# Nanobody substitutions against an Escherichia coli YhcH/YjgK/YiaL family protein

Target, a YhcH/YjgK/YiaL family protein from Escherichia coli: MFTSKLNEINKFKFIDRDLLAIIDFSRKLIINCQDTGKYDINEDAFIIIADDYTDAPDKKKWEVHEQYIDIQILLSGREYIGFTNSSMVVEENYLNEKDIAFGSIQSNENILLLEPGELAIFYPGEPHRPLCSKGKRELVKKAIVKVHKRVLDK

Starting nanobody, numbered sequentially along the chain: QVQLVESGGGLVQAGDSLRVSCAGSGFSLNLNARGWFRQAPGKEREFVASISYDGSTYYADSVRGRFTISRDNAESMMYLQMNSLKPEDTAVYYCAASKRLIIVRLRRSNVAYWGQGTQVTVSS

The two are predicted to dock like this:
């Protein structure tokens, strides 16, 4: 898992250059259009812009992906995202159809706070629980950039 | 799905200039690293020039200073401006694109999409 301000991520030289290029393109797309929907970037990447509500963590599911890098960008509101270094126990498996599985964790979780203009990167195999609130439900607008892991193959 | 189409080839005299163009079709090709290769009769296809997403460019030593690669992302076009042409520049010129977005130099092993080629002939 990695987190940064969207406008400061390019300073991190250890991040894959093609991944940084896709993030930069996504930033430019978001500046021009924040309408909800799915927008294809190329054969390996797409972006979903969505409105949604946060809720108590116990009402939100842990999820994991196997094929796509999951880049969560908050555009408005406030979002807490659970994350862990532990493996997830898979309870609902849609990996073949949708590249997503849902489940539970056996260890303590960590909690990330995202504010508008911040991002988090979850790589394949990294469990996370998005759309959490601390207290009241909030409306959020977010962009989710999906990048196929083969972009990292050289 | 991705298609590359070259145009602008022809017959010119040594010392002349010529511009070849590559029209791209397919979604978001403007992200891809792109370039030009050429193949003279009886020779292997060789690198000429490339341009990455960030606008960085690279040239083969044999064309450096004479050729300029450029692009128009709004029109999904790539160009090769060839100045001070020599008979040795006679070749079929191929438009190429990689699935990579940022590269130092476009290598033949990185090319995912090829055009059909356009003939450039430089008479002495």
């Amino acid at each position: 898992m990695f987190t940064s301000k969207l406008n400061e991520i390019n300073k991190f030289k250890f991040i894959d250059r093609d991944l940084l290029a896709i993030i930069d393109f996504s930033r430019k797309l978001i500046i021009n259009c924040q309408d909800t929907g799915k927008y294809d970037i190329n054969e390996d990447a797409f972006i979903i812009i969505a409105d949604d509500y946060t809720d108590a963590p116990d009402k939100k599911k842990w999820e994991v992906h196997e094929q796509y890098i999951d880049i969560q960008i908050l555009l408005s509101g406030r979002e807490y995202i659970g994350f862990t270094n532990s493996s997830m126990v898979v309870e609902e498996n849609y990996l073949n159809e949708k590249d997503i599985a849902f489940g539970s964790i056996q260890s303590n979780e960590n909690i990330l706070l995202l504010e508008p203009g911040e991002l988090a990167i979850f790589y394949p195999g990294e469990p996370h629980r998005p759309l959490c609130s601390k207290g009241k439900r909030e409306l959020v607008k977010k962009a989710i950039v999906k990048v196929h892991k083969r972009v990292l193959d050289k | 799905q991705v298609q590359l189409v070259e145009s602008g080839g022809g017959l010119v005299q040594a010392g002349d200039s010529l511009r070849v163009s590559c029209a791209g079709s397919g979604f978001s090709l403007n992200l891809n690293a792109r370039g030009w290769f050429r193949q003279a009769p009886g020779k292997e296809r060789e690198f000429v020039a490339s341009i990455s997403y960030d606008g960085s460019t690279y040239y083969a030593d044999s064309v450096r200073g004479r050729f300029t690669i450029s692009r128009d992302n709004a029109e999904s076009m790539m160009y090769l401006q060839m100045n001070s042409l020599k008979p040795e520049d006679t070749a079929v010129y191929y438009c190429a694109a990689s699935k990579r977005l940022i590269i130092v130099r476009l290598r033949r092993s990185n090319v995912a999409y090829w055009g059909q080629g356009t003939q450039v002939t430089v008479s002495s």

All structures and changes in binding described here were predicted by computation, and none was measured in the laboratory.

## F27V/I102V

Introducing F27V/I102V was predicted to lower binding relative to the starting nanobody. The substitutions shrank Phe27 in the first complementarity-determining region (CDR1) and Ile102 in CDR3, keeping both hydrophobic. Neither the start nor this design could be placed reliably on the target, so no contacts explained the decline.

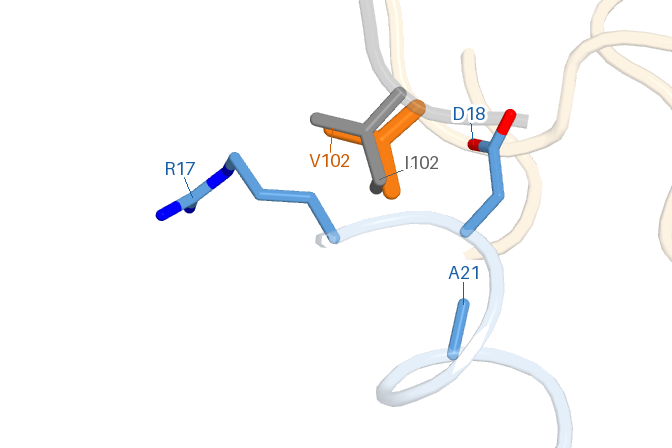
I102V near target Arg17, Asp18 and Ala21, with the old side chain in gray, the new one in orange and target residues in blue. Each close-up shows one of several predicted models, with close polar atoms joined by dashes; the discussion ignores those that don't recur across predictions.

## R100L

The R100L variant showed poorer predicted binding than the start. Leucine removed a positive charge from CDR3, but with the binding position uncertain before and after, the loss could not be traced to a particular target residue.

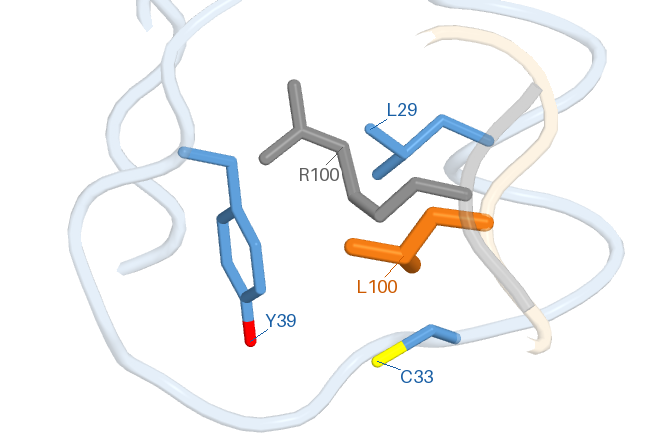
R100L with target Leu29, Cys33 and Tyr39, the old binder laid onto the new pose.

## F27P/Y113F

Following F27P/Y113F, the target was expected to be bound less well than by the start. Proline constrained the CDR1 backbone, while phenylalanine removed a hydroxyl at the end of CDR3. The model again gave no trustworthy complex, and the two effects could not be separated.

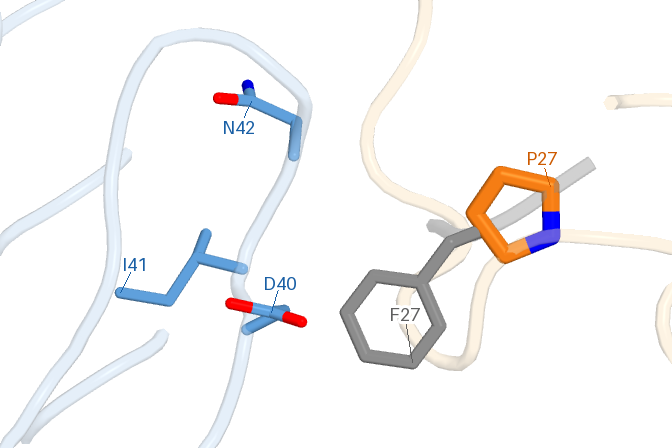
F27P near target Asp40, Ile41 and Asn42.

## L31F/D54S

For L31F/D54S, the prediction was weaker binding. This design put an aromatic ring into CDR1 and took a negative charge out of CDR2. Its placement was too uncertain to suggest a cause, and the starting nanobody remained the best design so far.

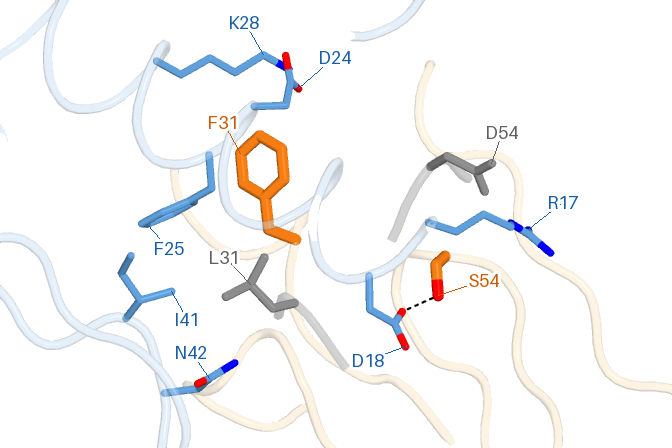
L31F/D54S with target residues including Asp24, Phe25, Lys28 and Ile41.

## L31I

In the L31I variant, predicted recognition of the target improved over the start, and a credible complex emerged. Ile31 of CDR1 lay against target Phe25, in a helix, and Ile41, in a strand.

Leucine and isoleucine are equally large, but isoleucine branches closer to the backbone. The gain therefore probably reflected shape, either a closer fit to this hydrophobic patch or a more suitable loop conformation, although Leu31 had no dependable contacts for comparison. L31I was carried forward.

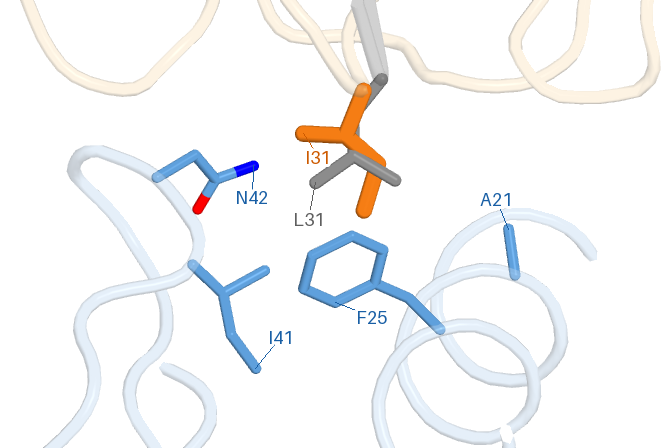
L31I with target Ala21, Phe25, Ile41 and Asn42.

## N32Y

Introducing N32Y lowered predicted binding relative to the L31I design. Asn32 of CDR1 had formed a hydrogen bond with target Asn42, whereas the tyrosine variant had no well-defined position on the target. A compact amide can donate and accept hydrogen bonds close to the backbone, and the much longer tyrosine probably could not reproduce that geometry.

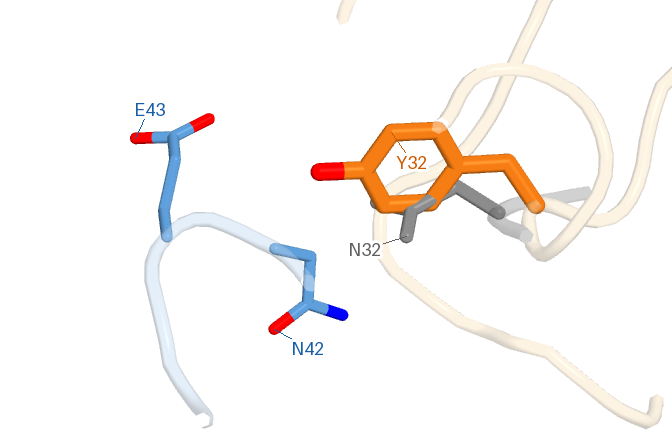
N32Y with target Asn42 and Glu43.

## F27T/K99R

The F27T/K99R variant showed better predicted binding than the best design so far. In CDR1, Phe27 had rested against target Asp40 and Asn42, while the smaller, polar Thr27 touched Asn42 and Glu43. In CDR3, Lys99 had sat near the like charge of target Arg150 without a salt bridge. Arg99 remained near Arg150 but formed salt bridges with Glu43 and Asp44.

The broad guanidinium group of arginine plausibly engaged this acidic loop better than lysine, and threonine may have suited its polar surroundings. Neither substitution was tested alone, so the credit could not be divided. Both were carried forward with L31I.

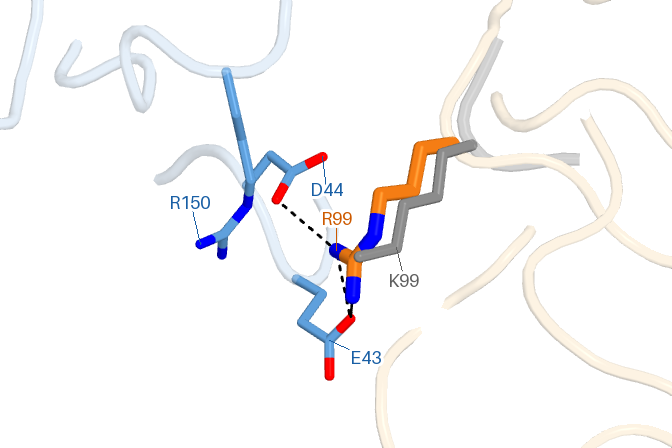
K99R with target Glu43, Asp44 and Arg150.

## R99H/R100Y

Following R99H/R100Y, the target was predicted to be bound far less well than by the best design so far. Arg99 had paired with target Glu43 and Asp44. Its CDR3 neighbor Arg100 had formed a salt bridge with Asp18 and lain against Lys154, despite their shared positive charge.

The variant could no longer be placed reliably. Histidine is mostly uncharged at neutral pH and tyrosine is neutral, so the loss of the salt bridges was a likely cause, with each position's share unresolved.

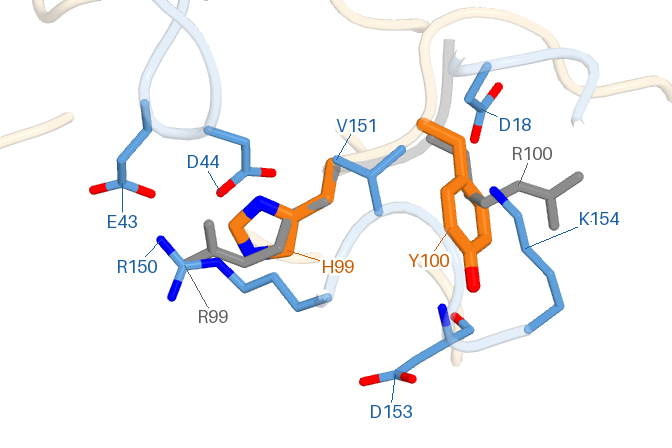
R99H/R100Y laid onto the earlier design's pose, with target residues including Asp18, Glu43, Asp44, Arg150 and Lys154.

## Y53R/I102H

For Y53R/I102H, the prediction was much weaker binding. Tyr53 of CDR2 had covered target Ala21 and Phe25 and made a hydrogen bond to Asp24. Ile102 had contacted Arg17 and Ala21, with a backbone hydrogen bond to Asp18.

No convincing complex remained after the substitutions. Both put more polar side chains beside Ala21 and may have spoiled the nonpolar fit along this helix, though either could have dominated.

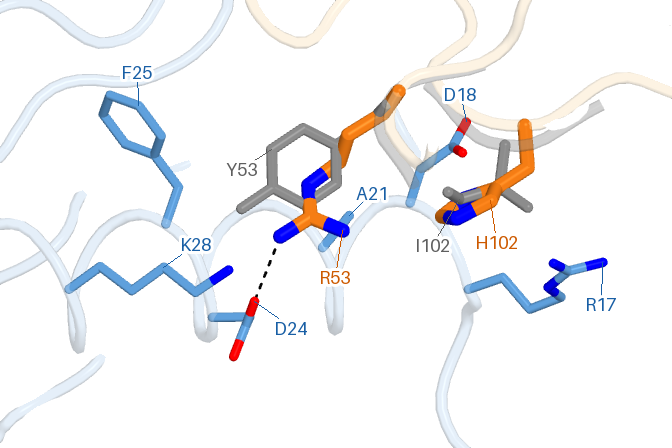
Y53R/I102H with target Arg17, Asp18, Ala21, Asp24, Phe25 and Lys28.

## I102Y

In the I102Y variant, predicted recognition of the target was poorer than in the best design so far. Like isoleucine, Tyr102 lay against target Arg17 and Ala21 and kept the backbone hydrogen bond to Asp18. The unchanged contacts did not explain the decline, although a bulky, flat ring may have fitted the helix surface less well than an aliphatic side chain.

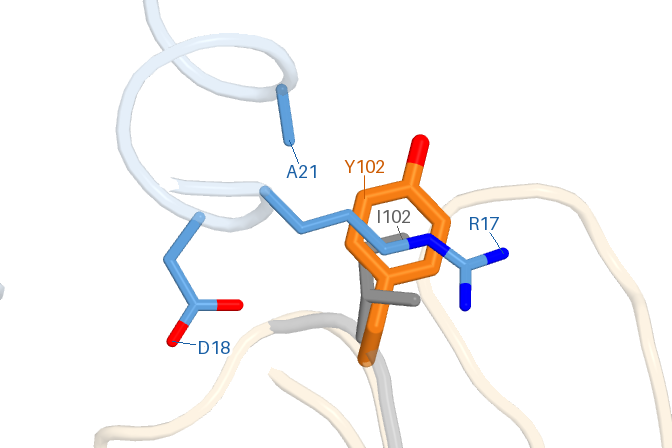
I102Y with target Arg17, Asp18 and Ala21.

## R99I/Y113F

Introducing R99I/Y113F was predicted to lower binding sharply, and left the nanobody's placement uncertain. Both CDR3 residues had engaged target Glu43: Arg99 through a salt bridge, which it also made with Asp44, and Tyr113 through a hydrogen bond.

Isoleucine and phenylalanine side chains can make neither interaction, so the acidic loop probably lost its polar partners. Any relief from removing a positive charge near target Arg150 was evidently not enough to compensate for the combined change.

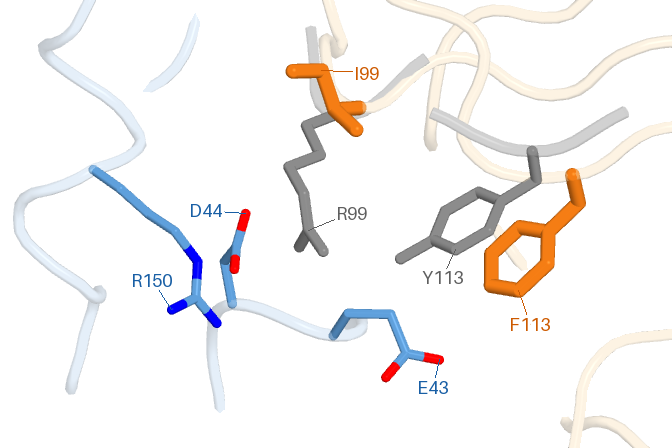
R99I/Y113F with target Glu43, Asp44 and Arg150.

## R100E

The R100E variant showed far poorer predicted binding, with no dependable pose. Glutamate might have complemented target Lys154, but it could not replace the salt bridge from Arg100 to Asp18 and would be expected to repel that residue. This single substitution suggested that pairing with Asp18 mattered more than avoiding Lys154. It was consistent with the declines in the designs carrying leucine or tyrosine here.

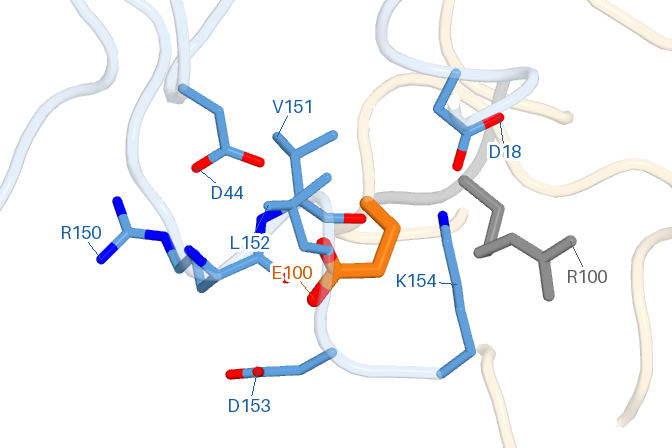
R100E laid onto the earlier design's pose, with target residues including Asp18, Asp44, Arg150 and Lys154.

## T27Q/Y53I

Following T27Q/Y53I, the target was expected to be bound much less well than by the best design so far, and the modelled complex became unreliable. Glutamine lengthened the CDR1 side chain that had touched target Asn42 and Glu43. Isoleucine kept position 53 hydrophobic but lacked both the ring that had covered Ala21 and Phe25 and the ability to hydrogen-bond with Asp24. Those losses could have accounted for the result, but a cost from Gln27 was not excluded.

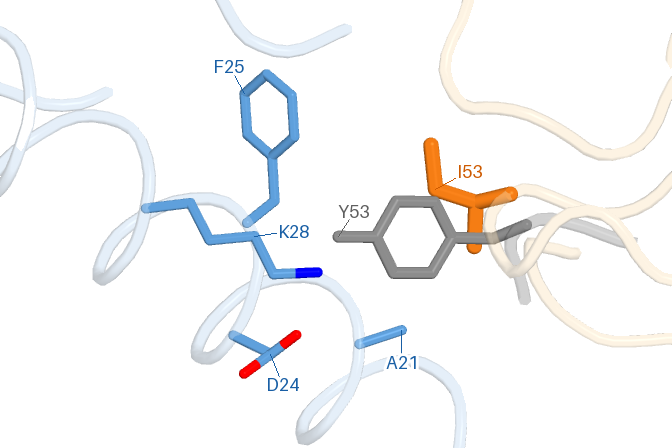
Y53I with target Ala21, Asp24, Phe25 and Lys28.

## Y53F

For Y53F, the prediction was far weaker binding. Phenylalanine retained the ring that had met target Ala21 and Phe25 and lacked only the hydroxyl, yet the nanobody no longer had a well-defined position. This pointed to the hydrogen bond with Asp24 as an important anchor. The earlier designs with arginine or isoleucine here had also lacked that hydroxyl and fared poorly.

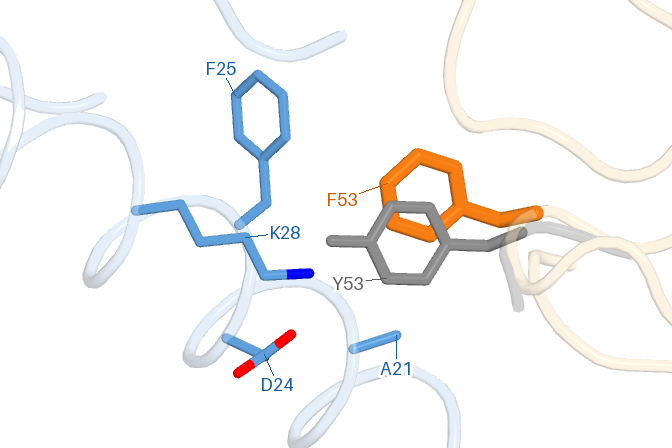
Y53F with target Ala21, Asp24, Phe25 and Lys28.

## I102L/Y113H

In the I102L/Y113H variant, predicted recognition of the target improved over the best design so far. Leu102 preserved the contacts of isoleucine with target Arg17 and Ala21, as well as the backbone hydrogen bond to Asp18. His113 kept the hydrogen bond that tyrosine had made to Glu43 and also nestled against that residue.

The smaller polar ring may have approached Glu43 more closely, or leucine may have fitted the helix better. No design separated these possibilities, and both substitutions were kept.

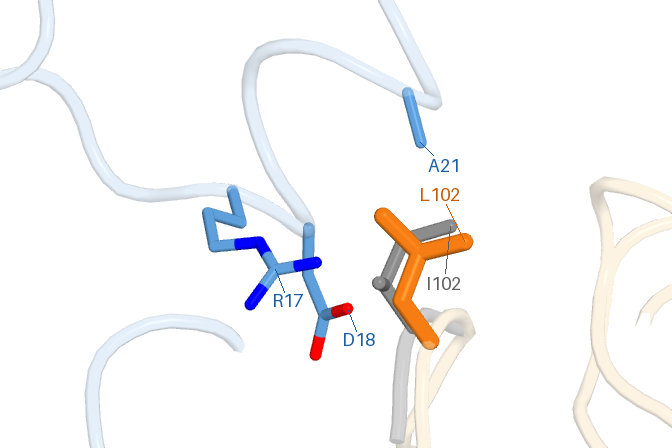
I102L with target Arg17, Asp18 and Ala21.

## The final design

The best design overall carried F27T/L31I/K99R/I102L/Y113H. Its predicted binding was far better than that of the start, although confidence in the modelled interface was only moderate.

Final nanobody: QVQLVESGGGLVQAGDSLRVSCAGSGTSLNINARGWFRQAPGKEREFVASISYDGSTYYADSVRGRFTISRDNAESMMYLQMNSLKPEDTAVYYCAASRRLLIVRLRRSNVAHWGQGTQVTVSS

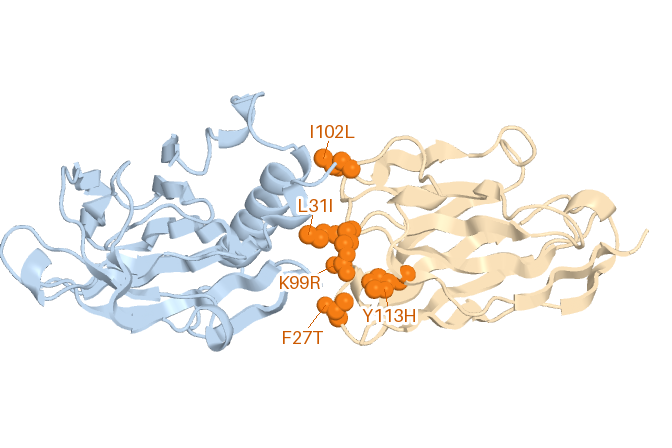
The whole final complex, with the target in pale blue, the binder in pale orange and side chains that differ from the start as orange spheres.

## What the target favored

Along the target helix spanning Arg17 to Phe25, the predictions favored nonpolar contact combined with specific polar anchors. Binder Ile31 met Phe25 and the neighboring strand residue Ile41, and was the only substitution shown to help on its own. Tyr53 supplied a ring against Ala21 and Phe25, with hydrogen bonds to Asp24 and the Phe25 backbone. Arg100 paired with Asp18, which also received backbone hydrogen bonds from Leu101 and Leu102. Leu101, never varied, contacted Asp18, Ala21 and Ile22, while position 102 did best with leucine or isoleucine against Arg17 and Ala21.

At target Asn42, Glu43 and Asp44, the predictions favored positive charge and hydrogen-bonding side chains. Binder Arg99 bridged the acidic residues, Asn32 bonded to Asn42 and His113 bonded to Glu43, which Thr27 and framework Val2 also touched. The support for Thr27, Arg99, Leu102 and His113 came from paired substitutions and was correspondingly less direct.

The clearest changes to avoid were removing the Tyr53 hydroxyl, reversing or removing the charge of Arg100, and placing tyrosine at position 32 or 102. Designs that lost the charge at position 99 also fared poorly, though always alongside another substitution. Overall, the predictions favored keeping the arginines' salt bridges, even near target Arg150 and Lys154, and refining the hydrophobic contacts through modest changes in shape.